# Mutating an antibody Fv against acetyl-CoA carboxylase

The target is acetyl-CoA carboxylase from Lactobacillaceae, possibly a single domain of it: MNNDLKLILTRLQQHFQPRRNTRYWVQIVLDPYDHAFNFFFNQQKRQQRLKSIPLHTITGIDLAALEKIVVALQARFQFTIDYVGFTGLRWPQAQTLIQRKKFWEE

Here is the starting Fv, numbered sequentially along each chain, with H: and L: setting its residues apart from the target's: VH: QVKLVQSGAEVKKPGASVKVSCKASGYSIYFAAIAWVRQAPGQGLEWIGEIYPINGTINYAQKFQGRATMTADTSTSTVYMELSSLRSEDTAVYYCARDRNSEGAMDVWGQGTTVTVSS VL: DIQMTQSPSSLSASVGDRVTITCQASQDIDDWLNWYQQKPGKAPKLLIYYASELASGVPSRFSGSGSGTDYTFTISSLQPEDIATYYCQQADTDPLTFGGGTKVEIK

Computed backbone of the complex, before any changes:
Amino acid sequence: MNNDLKLILTRLQQHFQPRRNTRYWVQIVLDPYDHAFNFFFNQQKRQQRLKSIPLHTITGIDLAALEKIVVALQARFQFTIDYVGFTGLRWPQAQTLIQRKKFWEE
Amino acid sequence: QVKLVQSGAEVKKPGASVKVSCKASGYSIYFAAIAWVRQAPGQGLEWIGEIYPINGTINYAQKFQGRATMTADTSTSTVYMELSSLRSEDTAVYYCARDRNSEGAMDVWGQGTTVTVSS
Amino acid sequence: DIQMTQSPSSLSASVGDRVTITCQASQDIDDWLNWYQQKPGKAPKLLIYYASELASGVPSRFSGSGSGTDYTFTISSLQPEDIATYYCQQADTDPLTFGGGTKVEIK
Repeated sequence: MNNDLKLILTRLQQHFQPRRNTRYWVQIVLDPYDHAFNFFFNQQKRQQRLKSIPLHTITGIDLAALEKIVVALQARFQFTIDYVGFTGLRWPQAQTLIQRKKFWEE
Repeated sequence: QVKLVQSGAEVKKPGASVKVSCKASGYSIYFAAIAWVRQAPGQGLEWIGEIYPINGTINYAQKFQGRATMTADTSTSTVYMELSSLRSEDTAVYYCARDRNSEGAMDVWGQGTTVTVSS
Repeated sequence: DIQMTQSPSSLSASVGDRVTITCQASQDIDDWLNWYQQKPGKAPKLLIYYASELASGVPSRFSGSGSGTDYTFTISSLQPEDIATYYCQQADTDPLTFGGGTKVEIK
């Protein structure tokens, strides 16, 4: 198993405590200045502050390598993934547009 | 294909226990809850509880606390629900269902297991 | 426990009719309300979650609305394959609880 994959999943396990009336999702943020992909585990009750827990940061990979990691993550969990900073980008293998996911009005 | 496949029908006498299995395929059960819901003949749906295989967290409806036991075996992608001290009113179809985002919405259901309790 | 009162208990309508089913919770459930379809001999199927969000692969003729304690499920144009019993279910507070069901039939 990829080391980045292991770190993300281990930290998800450490921080996931399910509660009612709470939405959960994973967020991947592309940081163009550091050329980094930042992974967060988000949880939020309606009309309350977002709780965002940093999971891991991956540097030194391209979008094709990220795509492989995301496919492997989605084989392990079913959380919705929200992609921030990927406007206009497509997954190299799947050839599908990478889009934001939102649950509530911003 | 995401599927939940349950063990076969059971006939039990009052006072016995039953253990129903639910095997998942097409996804990892590790981060998703599995809920158990039953339906008596001609009746509506009743939530028994749910288990989170990742950490073994279990929430039982108070009505079943002490009688229901849920376990998970992530190596075989299987969860189990055992109901003890069976009575005739426990006669029902027992479903397992996936709570995908742990938000209480059951998006994939097993085929159901008929449990009949008769003397 | 949160009681879910579903109305009507049964209805008959023609193909193409608009069908409306209501669900009332005994307390505010903050839009944590799901709708399921169950055909005879089959497991329930999730149609709507979080009051109004359409589940994957579900036809757009199905919709949900409401807030607080009062929720509505609508089939905009009833089809023959929509013969089923429909259930609401709250996901705000344990134990999760279901409405009594609405049996929908075609005239």

Every structure we discuss is predicted, and every effect is computed from the modelled interface rather than measured.

## H:N101->D/L:Y50->R/L:L96->Q

We begin with H:N101->D/L:Y50->R/L:L96->Q, which is predicted to be strongly deleterious. In the starting design, H:N101 hydrogen-bonds to T80, L:Y50 lies against R23 and W104, and L:L96 touches R20. The mutant cannot be placed reliably, so we can only suspect that an arginine beside R23 is repelled.

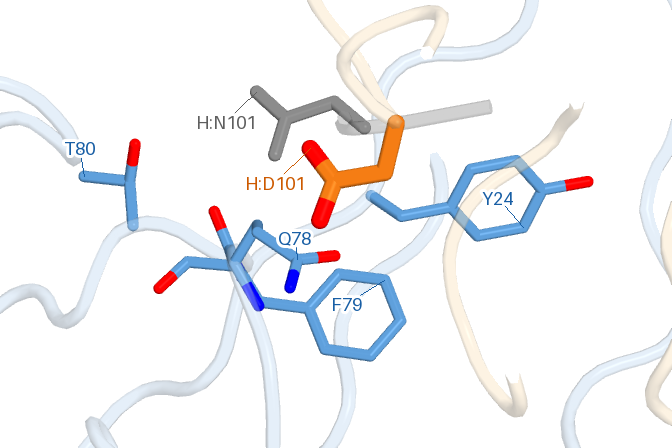
H:N101->D near Q78, F79 and T80, with the old side chain gray, the new one orange and target residues blue. Only one of the repeated predictions is pictured each time, with dashes for its possible hydrogen bonds; the description keeps to bonds found in a majority of the models.

## H:F31->S/H:N101->P/H:G104->T

Again from the start, H:F31->S/H:N101->P/H:G104->T is expected to be a much weaker binder. H:F31 normally sits among L9, L12, F77 and F79, while H:G104 grazes R20. No dependable pose emerges, but serine would plausibly leave that hydrophobic patch uncovered.

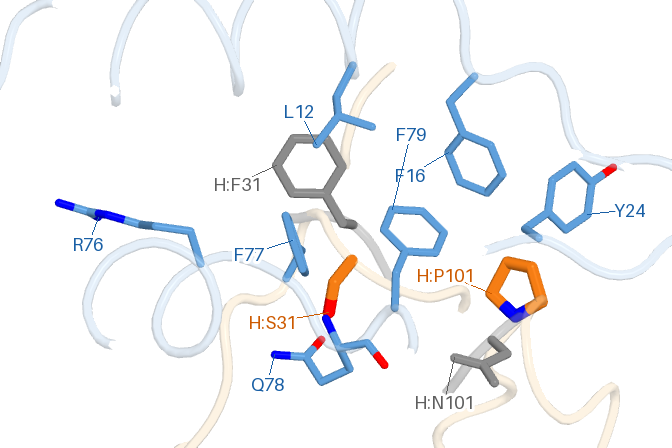
H:F31->S/H:N101->P laid onto the earlier pose, near L12, Y24, F77 and F79.

## H:S28->T/H:N55->K/H:T57->Q

H:S28->T/H:N55->K/H:T57->Q is predicted to boost binding. In CDR-H1, H:T28 trades packing on R76 for a backbone hydrogen bond with A75. In CDR-H2, where the old residues hardly reach the target, H:K55 rests on F16 and bonds to the backbone of Q13 and F16, and H:Q57 meets P18. Longer side chains may help here, though we cannot apportion the credit. This becomes the running best.

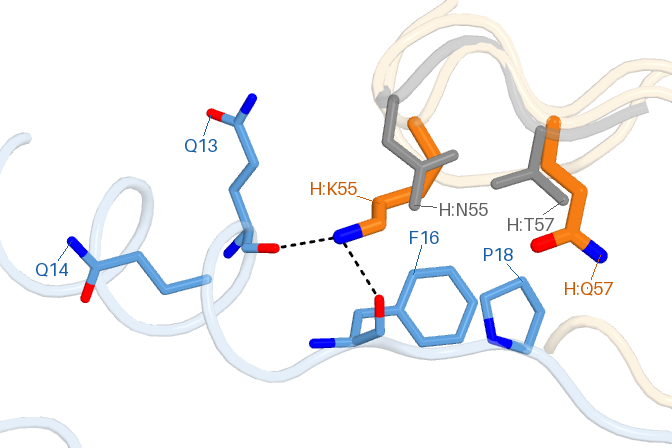
H:N55->K/H:T57->Q beside Q13, F16 and P18.

## H:T28->S/H:N101->G/L:D94->N

Against that new baseline, H:T28->S/H:N101->G/L:D94->N is computed to be unfavorable. H:S28 exchanges the A75 bond for contacts with R76 and Q78. Glycine gives up the hydrogen bonds from H:N101 to F79 and T80, and L:N94 reduces a salt bridge with R20 to a hydrogen bond. Either polar loss could matter.

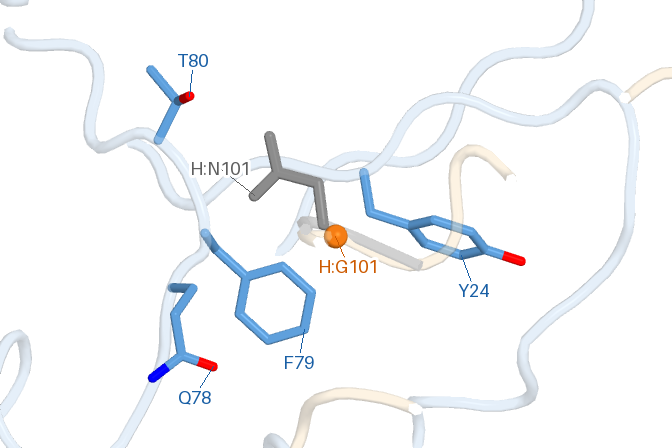
H:N101->G with Y24, F79 and T80.

## H:Y27->I/H:E103->S/L:Y49->H

Next comes H:Y27->I/H:E103->S/L:Y49->H, predicted to diminish binding. Isoleucine loses the tyrosine's contact with Q78, and serine loses the glutamate's salt bridge to R23. The framework histidine reaches the target's F103, apparently too little compensation.

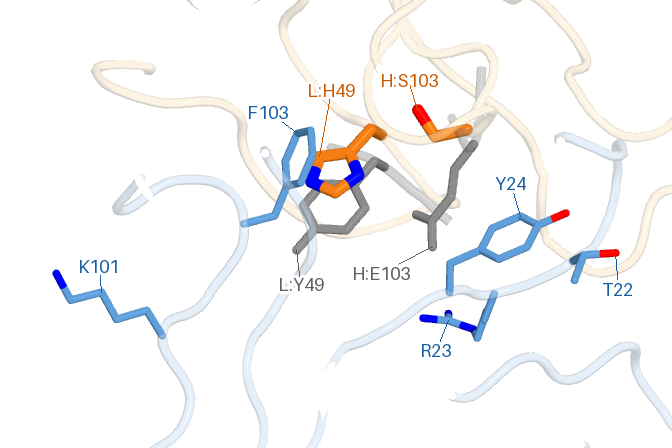
H:E103->S/L:Y49->H near the target's R23 and F103.

## H:R100->N/H:N101->P/H:E103->Y

Within CDR-H3, H:R100->N/H:N101->P/H:E103->Y is predicted to be neutral. H:N100 bonds to the backbone of Q78, a residue the arginine only brushes. Proline surrenders the T80 bonds but nestles against F16, Y24 and F79, while tyrosine forfeits the R23 salt bridge. Gains and losses seem to cancel, and we keep the running best.

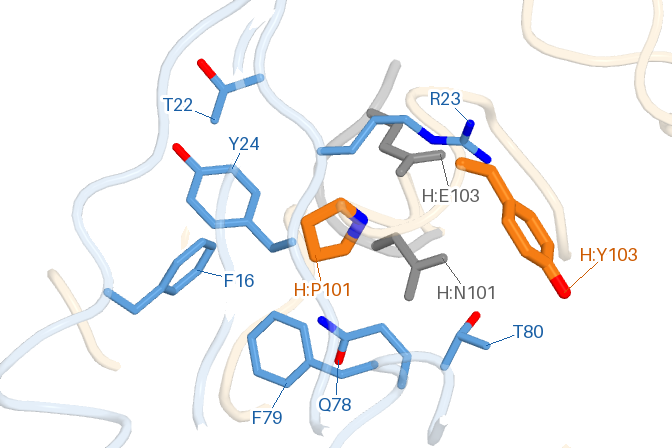
H:N101->P/H:E103->Y among F16, R23, Y24 and T80.

## H:Y52->L/L:D30->P/L:L96->Y

The combination H:Y52->L/L:D30->P/L:L96->Y is computed to be highly unfavorable. Leucine keeps the contact with P18 but not F16, and proline removes a salt bridge to R46. L:Y96 still touches R20 and even adds a hydrogen bond, yet the lost aromatic surface and charge may outweigh that.

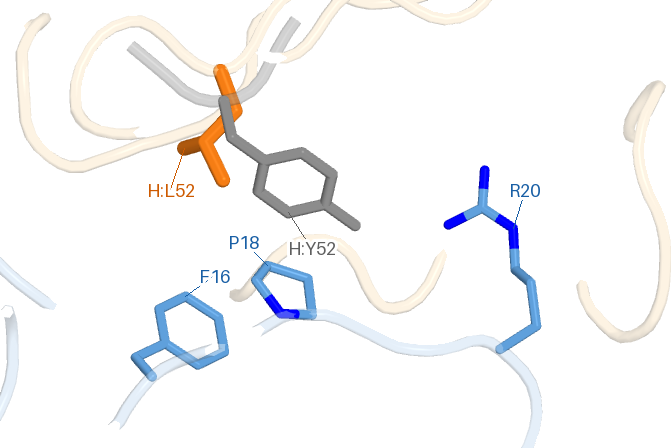
H:Y52->L beside F16, P18 and R20.

## H:F31->L/H:R98->E/H:S102->R

With H:F31->L/H:R98->E/H:S102->R, we expect a weaker binder. Leucine holds on to L12, Q13 and F16 but misses F77 and F79, suggesting that this patch needs size as well as hydrophobicity. H:E98 lets go of Q78, while H:R102 keeps F16 and adds Y24.

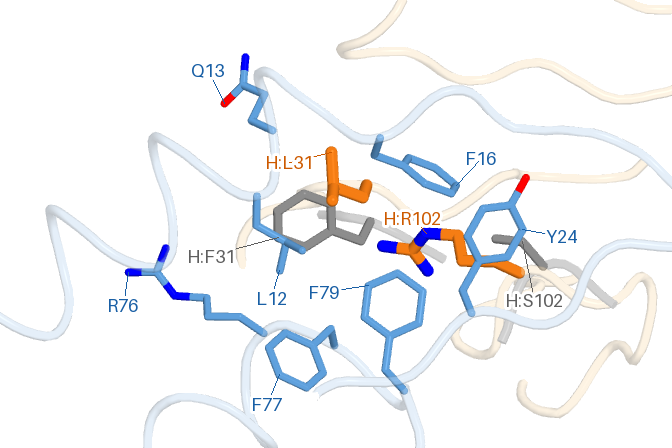
H:F31->L/H:S102->R with L12, F16, Y24, F77 and F79.

## H:A33->G/H:R100->N/L:T93->S

H:A33->G/H:R100->N/L:T93->S is predicted to be advantageous. Replacing the loosely engaged arginine, H:N100 again packs against Q78 and bonds to its backbone. H:G33, like the alanine, makes no lasting contact, and L:S93 only just reaches R20. Elsewhere, H:Y27 gains F77 and a hydrogen bond to Q78.

A compact amide may suit Q78, but the same mutation appears in the neutral design, so we cannot credit it alone. We carry all three forward as the running best.

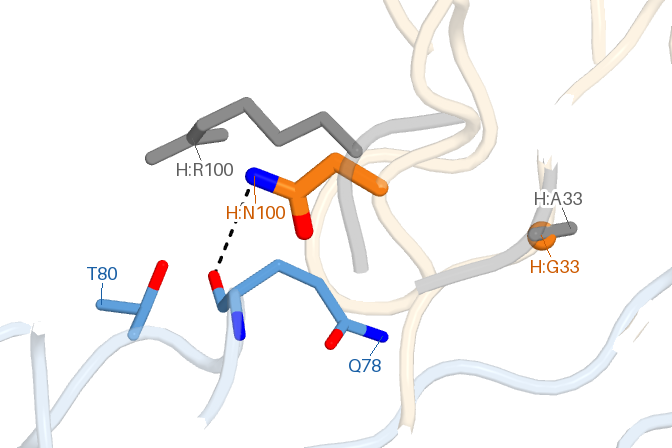
H:R100->N/H:A33->G with Q78 and T80.

## H:F31->P/H:S102->Y/L:D94->T

Now take H:F31->P/H:S102->Y/L:D94->T, predicted to be severely damaging. It removes the ring in the hydrophobic patch, a serine bonded to the backbone of Y24 and T80, and a salt bridge to R20. The new complex is too uncertain to tell us which loss dominates.

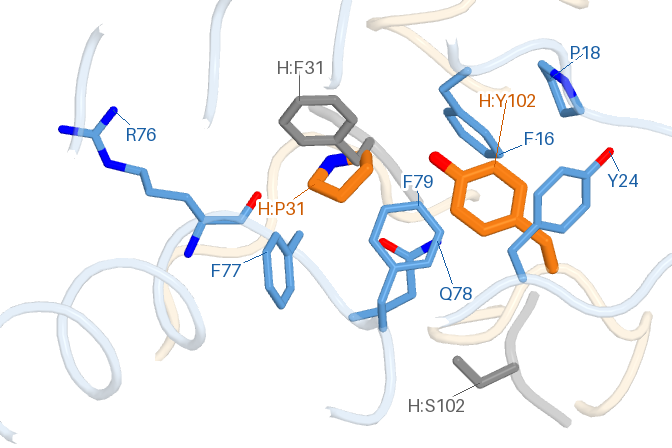
H:S102->Y/H:F31->P superimposed on the earlier pose, near F16, Y24, F77 and F79.

## H:Y27->V/L:D31->G/L:Y50->W

H:Y27->V/L:D31->G/L:Y50->W is predicted to be deleterious. Valine loses the tyrosine's hold on F77 and Q78, and neighboring backbone bonds to A75 and Q78 disappear too. Glycine drops a salt bridge to R46. L:W50 retains R23 but not W104, so a larger ring does not necessarily cover more target.

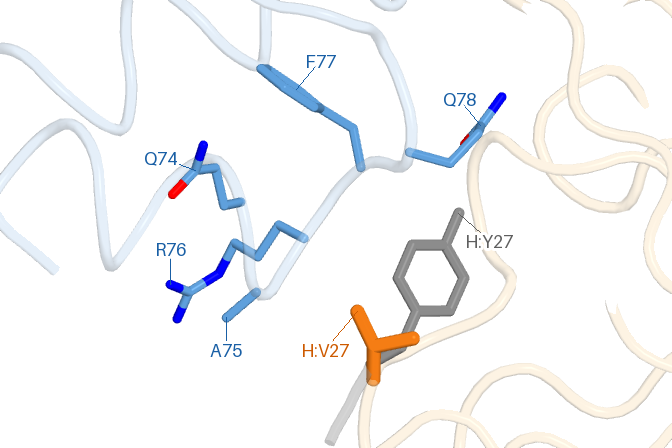
H:Y27->V alongside A75, F77 and Q78.

## H:E50->Q/H:R98->T/L:Y50->L

For H:E50->Q/H:R98->T/L:Y50->L, the computed effect is unfavorable. Glutamine turns a salt bridge with R20 into a hydrogen bond, threonine loses Q78, and leucine keeps R23 while losing W104. As at L:D94, swapping an acid for its amide accompanies a setback, hinting that R20 prefers charged partners.

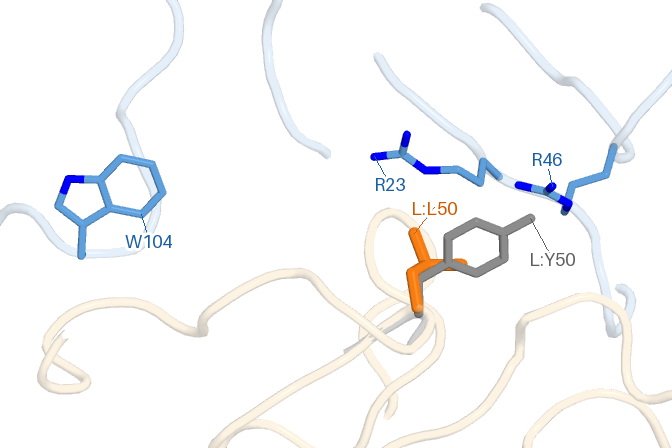
L:Y50->L with R23, R46 and W104.

## H:R98->D/H:S102->D/H:E103->G

H:R98->D/H:S102->D/H:E103->G is predicted to diminish binding sharply. H:D98 now only skims Q78, and H:G103, like the glutamate in the running best, scarcely meets R23. H:D102 forms a salt bridge to R23 and a hydrogen bond to T80, but gives up the serine's backbone bonds. CDR-H1 also loses hydrogen bonds to Q78, so the cost may lie in loosening that region.

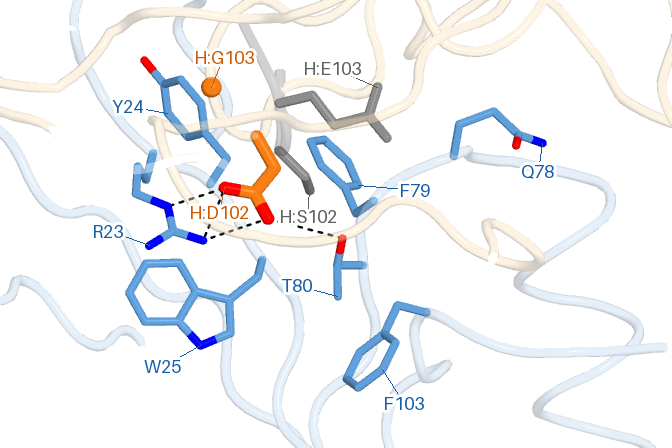
H:S102->D/H:E103->G near R23, Y24 and T80.

## H:Y27->W/H:T28->H/H:Y52->R

The design carrying H:Y27->W/H:T28->H/H:Y52->R is expected to be a weaker binder. Tryptophan fails to reproduce the tyrosine's contacts with F77 and Q78, and histidine keeps R76 but loses the A75 bond. H:R52 stays on P18, leaves F16 and brings a positive charge close to R20, where repulsion is likely.

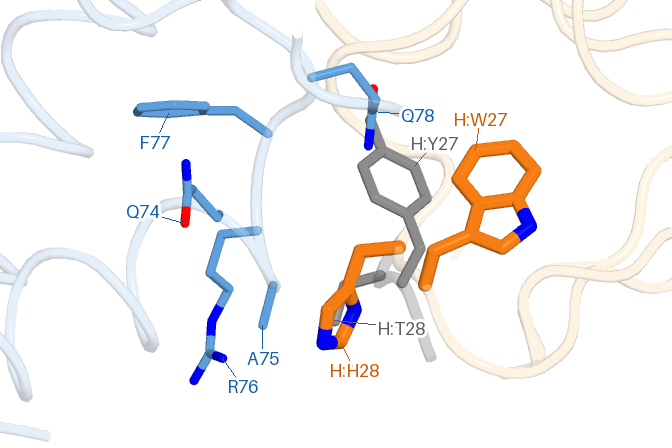
H:Y27->W/H:T28->H beside A75, R76, F77 and Q78.

## H:Y52->L/L:Y49->F/L:L96->F

H:Y52->L/L:Y49->F/L:L96->F is computed to be very unfavorable. Beforehand, H:Y52 covers F16 and P18, L:L96 leans on R20, and L:Y49 hardly contacts R23. We have no trustworthy pose to explain the drop. Both designs with H:L52 fare badly, but both also put a ring in place of L:L96, so the causes remain entangled.

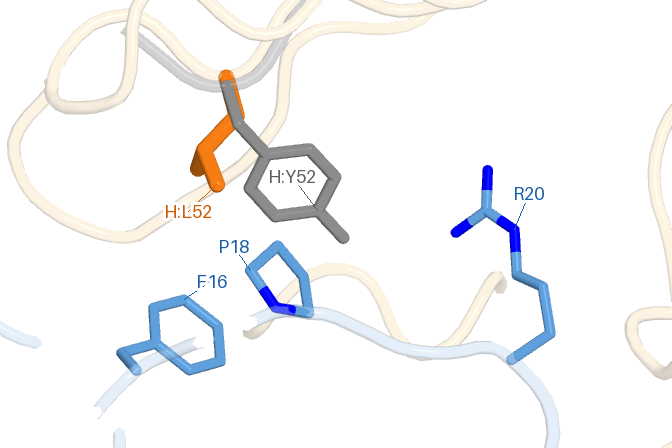
H:Y52->L with F16, P18 and R20.

## H:Y30->K/L:D31->P/L:L96->R

H:Y30->K/L:D31->P/L:L96->R is predicted to be strongly deleterious. Lysine preserves the hydrogen bond to Q13 without the tyrosine's packing, and proline breaks a salt bridge to R46. L:R96 replaces a nonpolar contact with a like charge near R20, probably a poor match. Contacts with A75, F77 and Q78 fall away as well.

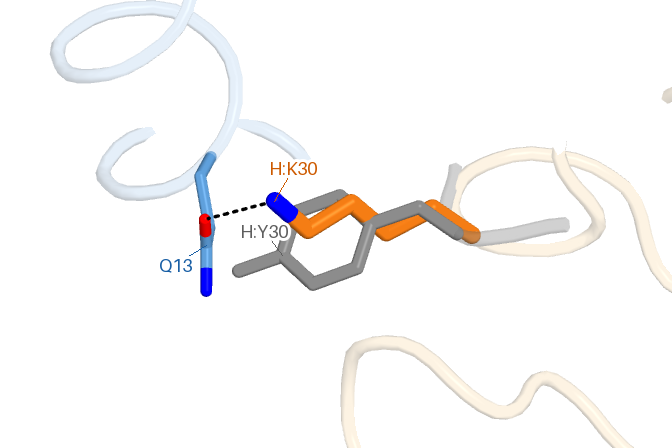
H:Y30->K next to Q13.

## The resulting design

Our overall best is H:S28->T/H:A33->G/H:N55->K/H:T57->Q/H:R100->N/L:T93->S. Its interface is confidently modelled, and it is expected to be a much stronger binder than the start.

Its sequence is: VH: QVKLVQSGAEVKKPGASVKVSCKASGYTIYFAGIAWVRQAPGQGLEWIGEIYPIKGQINYAQKFQGRATMTADTSTSTVYMELSSLRSEDTAVYYCARDNNSEGAMDVWGQGTTVTVSS VL: DIQMTQSPSSLSASVGDRVTITCQASQDIDDWLNWYQQKPGKAPKLLIYYASELASGVPSRFSGSGSGTDYTFTISSLQPEDIATYYCQQADSDPLTFGGGTKVEIK

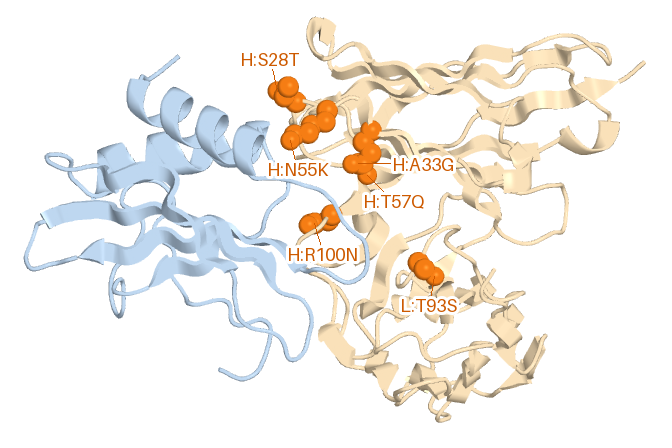
The whole final complex, target pale blue and binder pale orange, with side chains that differ from the start as orange spheres.

## What this target wants

Because the mutations always come in groups, our lessons about single positions are inferences. First, the predictions favor aromatic rings of the right shape: H:F31 in the patch formed by L9, L12, F16, F77 and F79, H:Y52 over F16 and P18, H:Y27 against F77 and Q78, and L:Y50 against R23 and W104.

Second, they favor acids facing the target's loop arginines R20 and R46. H:E50, H:D99 and L:D94 surround R20, with leucine at L:L96 alongside, while L:D30 and L:D31 pair with R46. A salt bridge to R23 appears dispensable.

Third, they favor compact residues that can hydrogen-bond to the target's backbone. H:T28 meets A75, and H:N100, H:N101 and H:S102 engage Y24, Q78 and T80, with the long H:R98 side chain resting on Q78. Proline in place of H:N101 is tolerated in one combination.

The predictions argue against shrinking the key rings, enlarging H:Y27 or L:Y50 to tryptophan, stripping the acids near R20 and R46, or placing positive charge beside R20. They also caution against gaining a new contact at the expense of the network around Q78.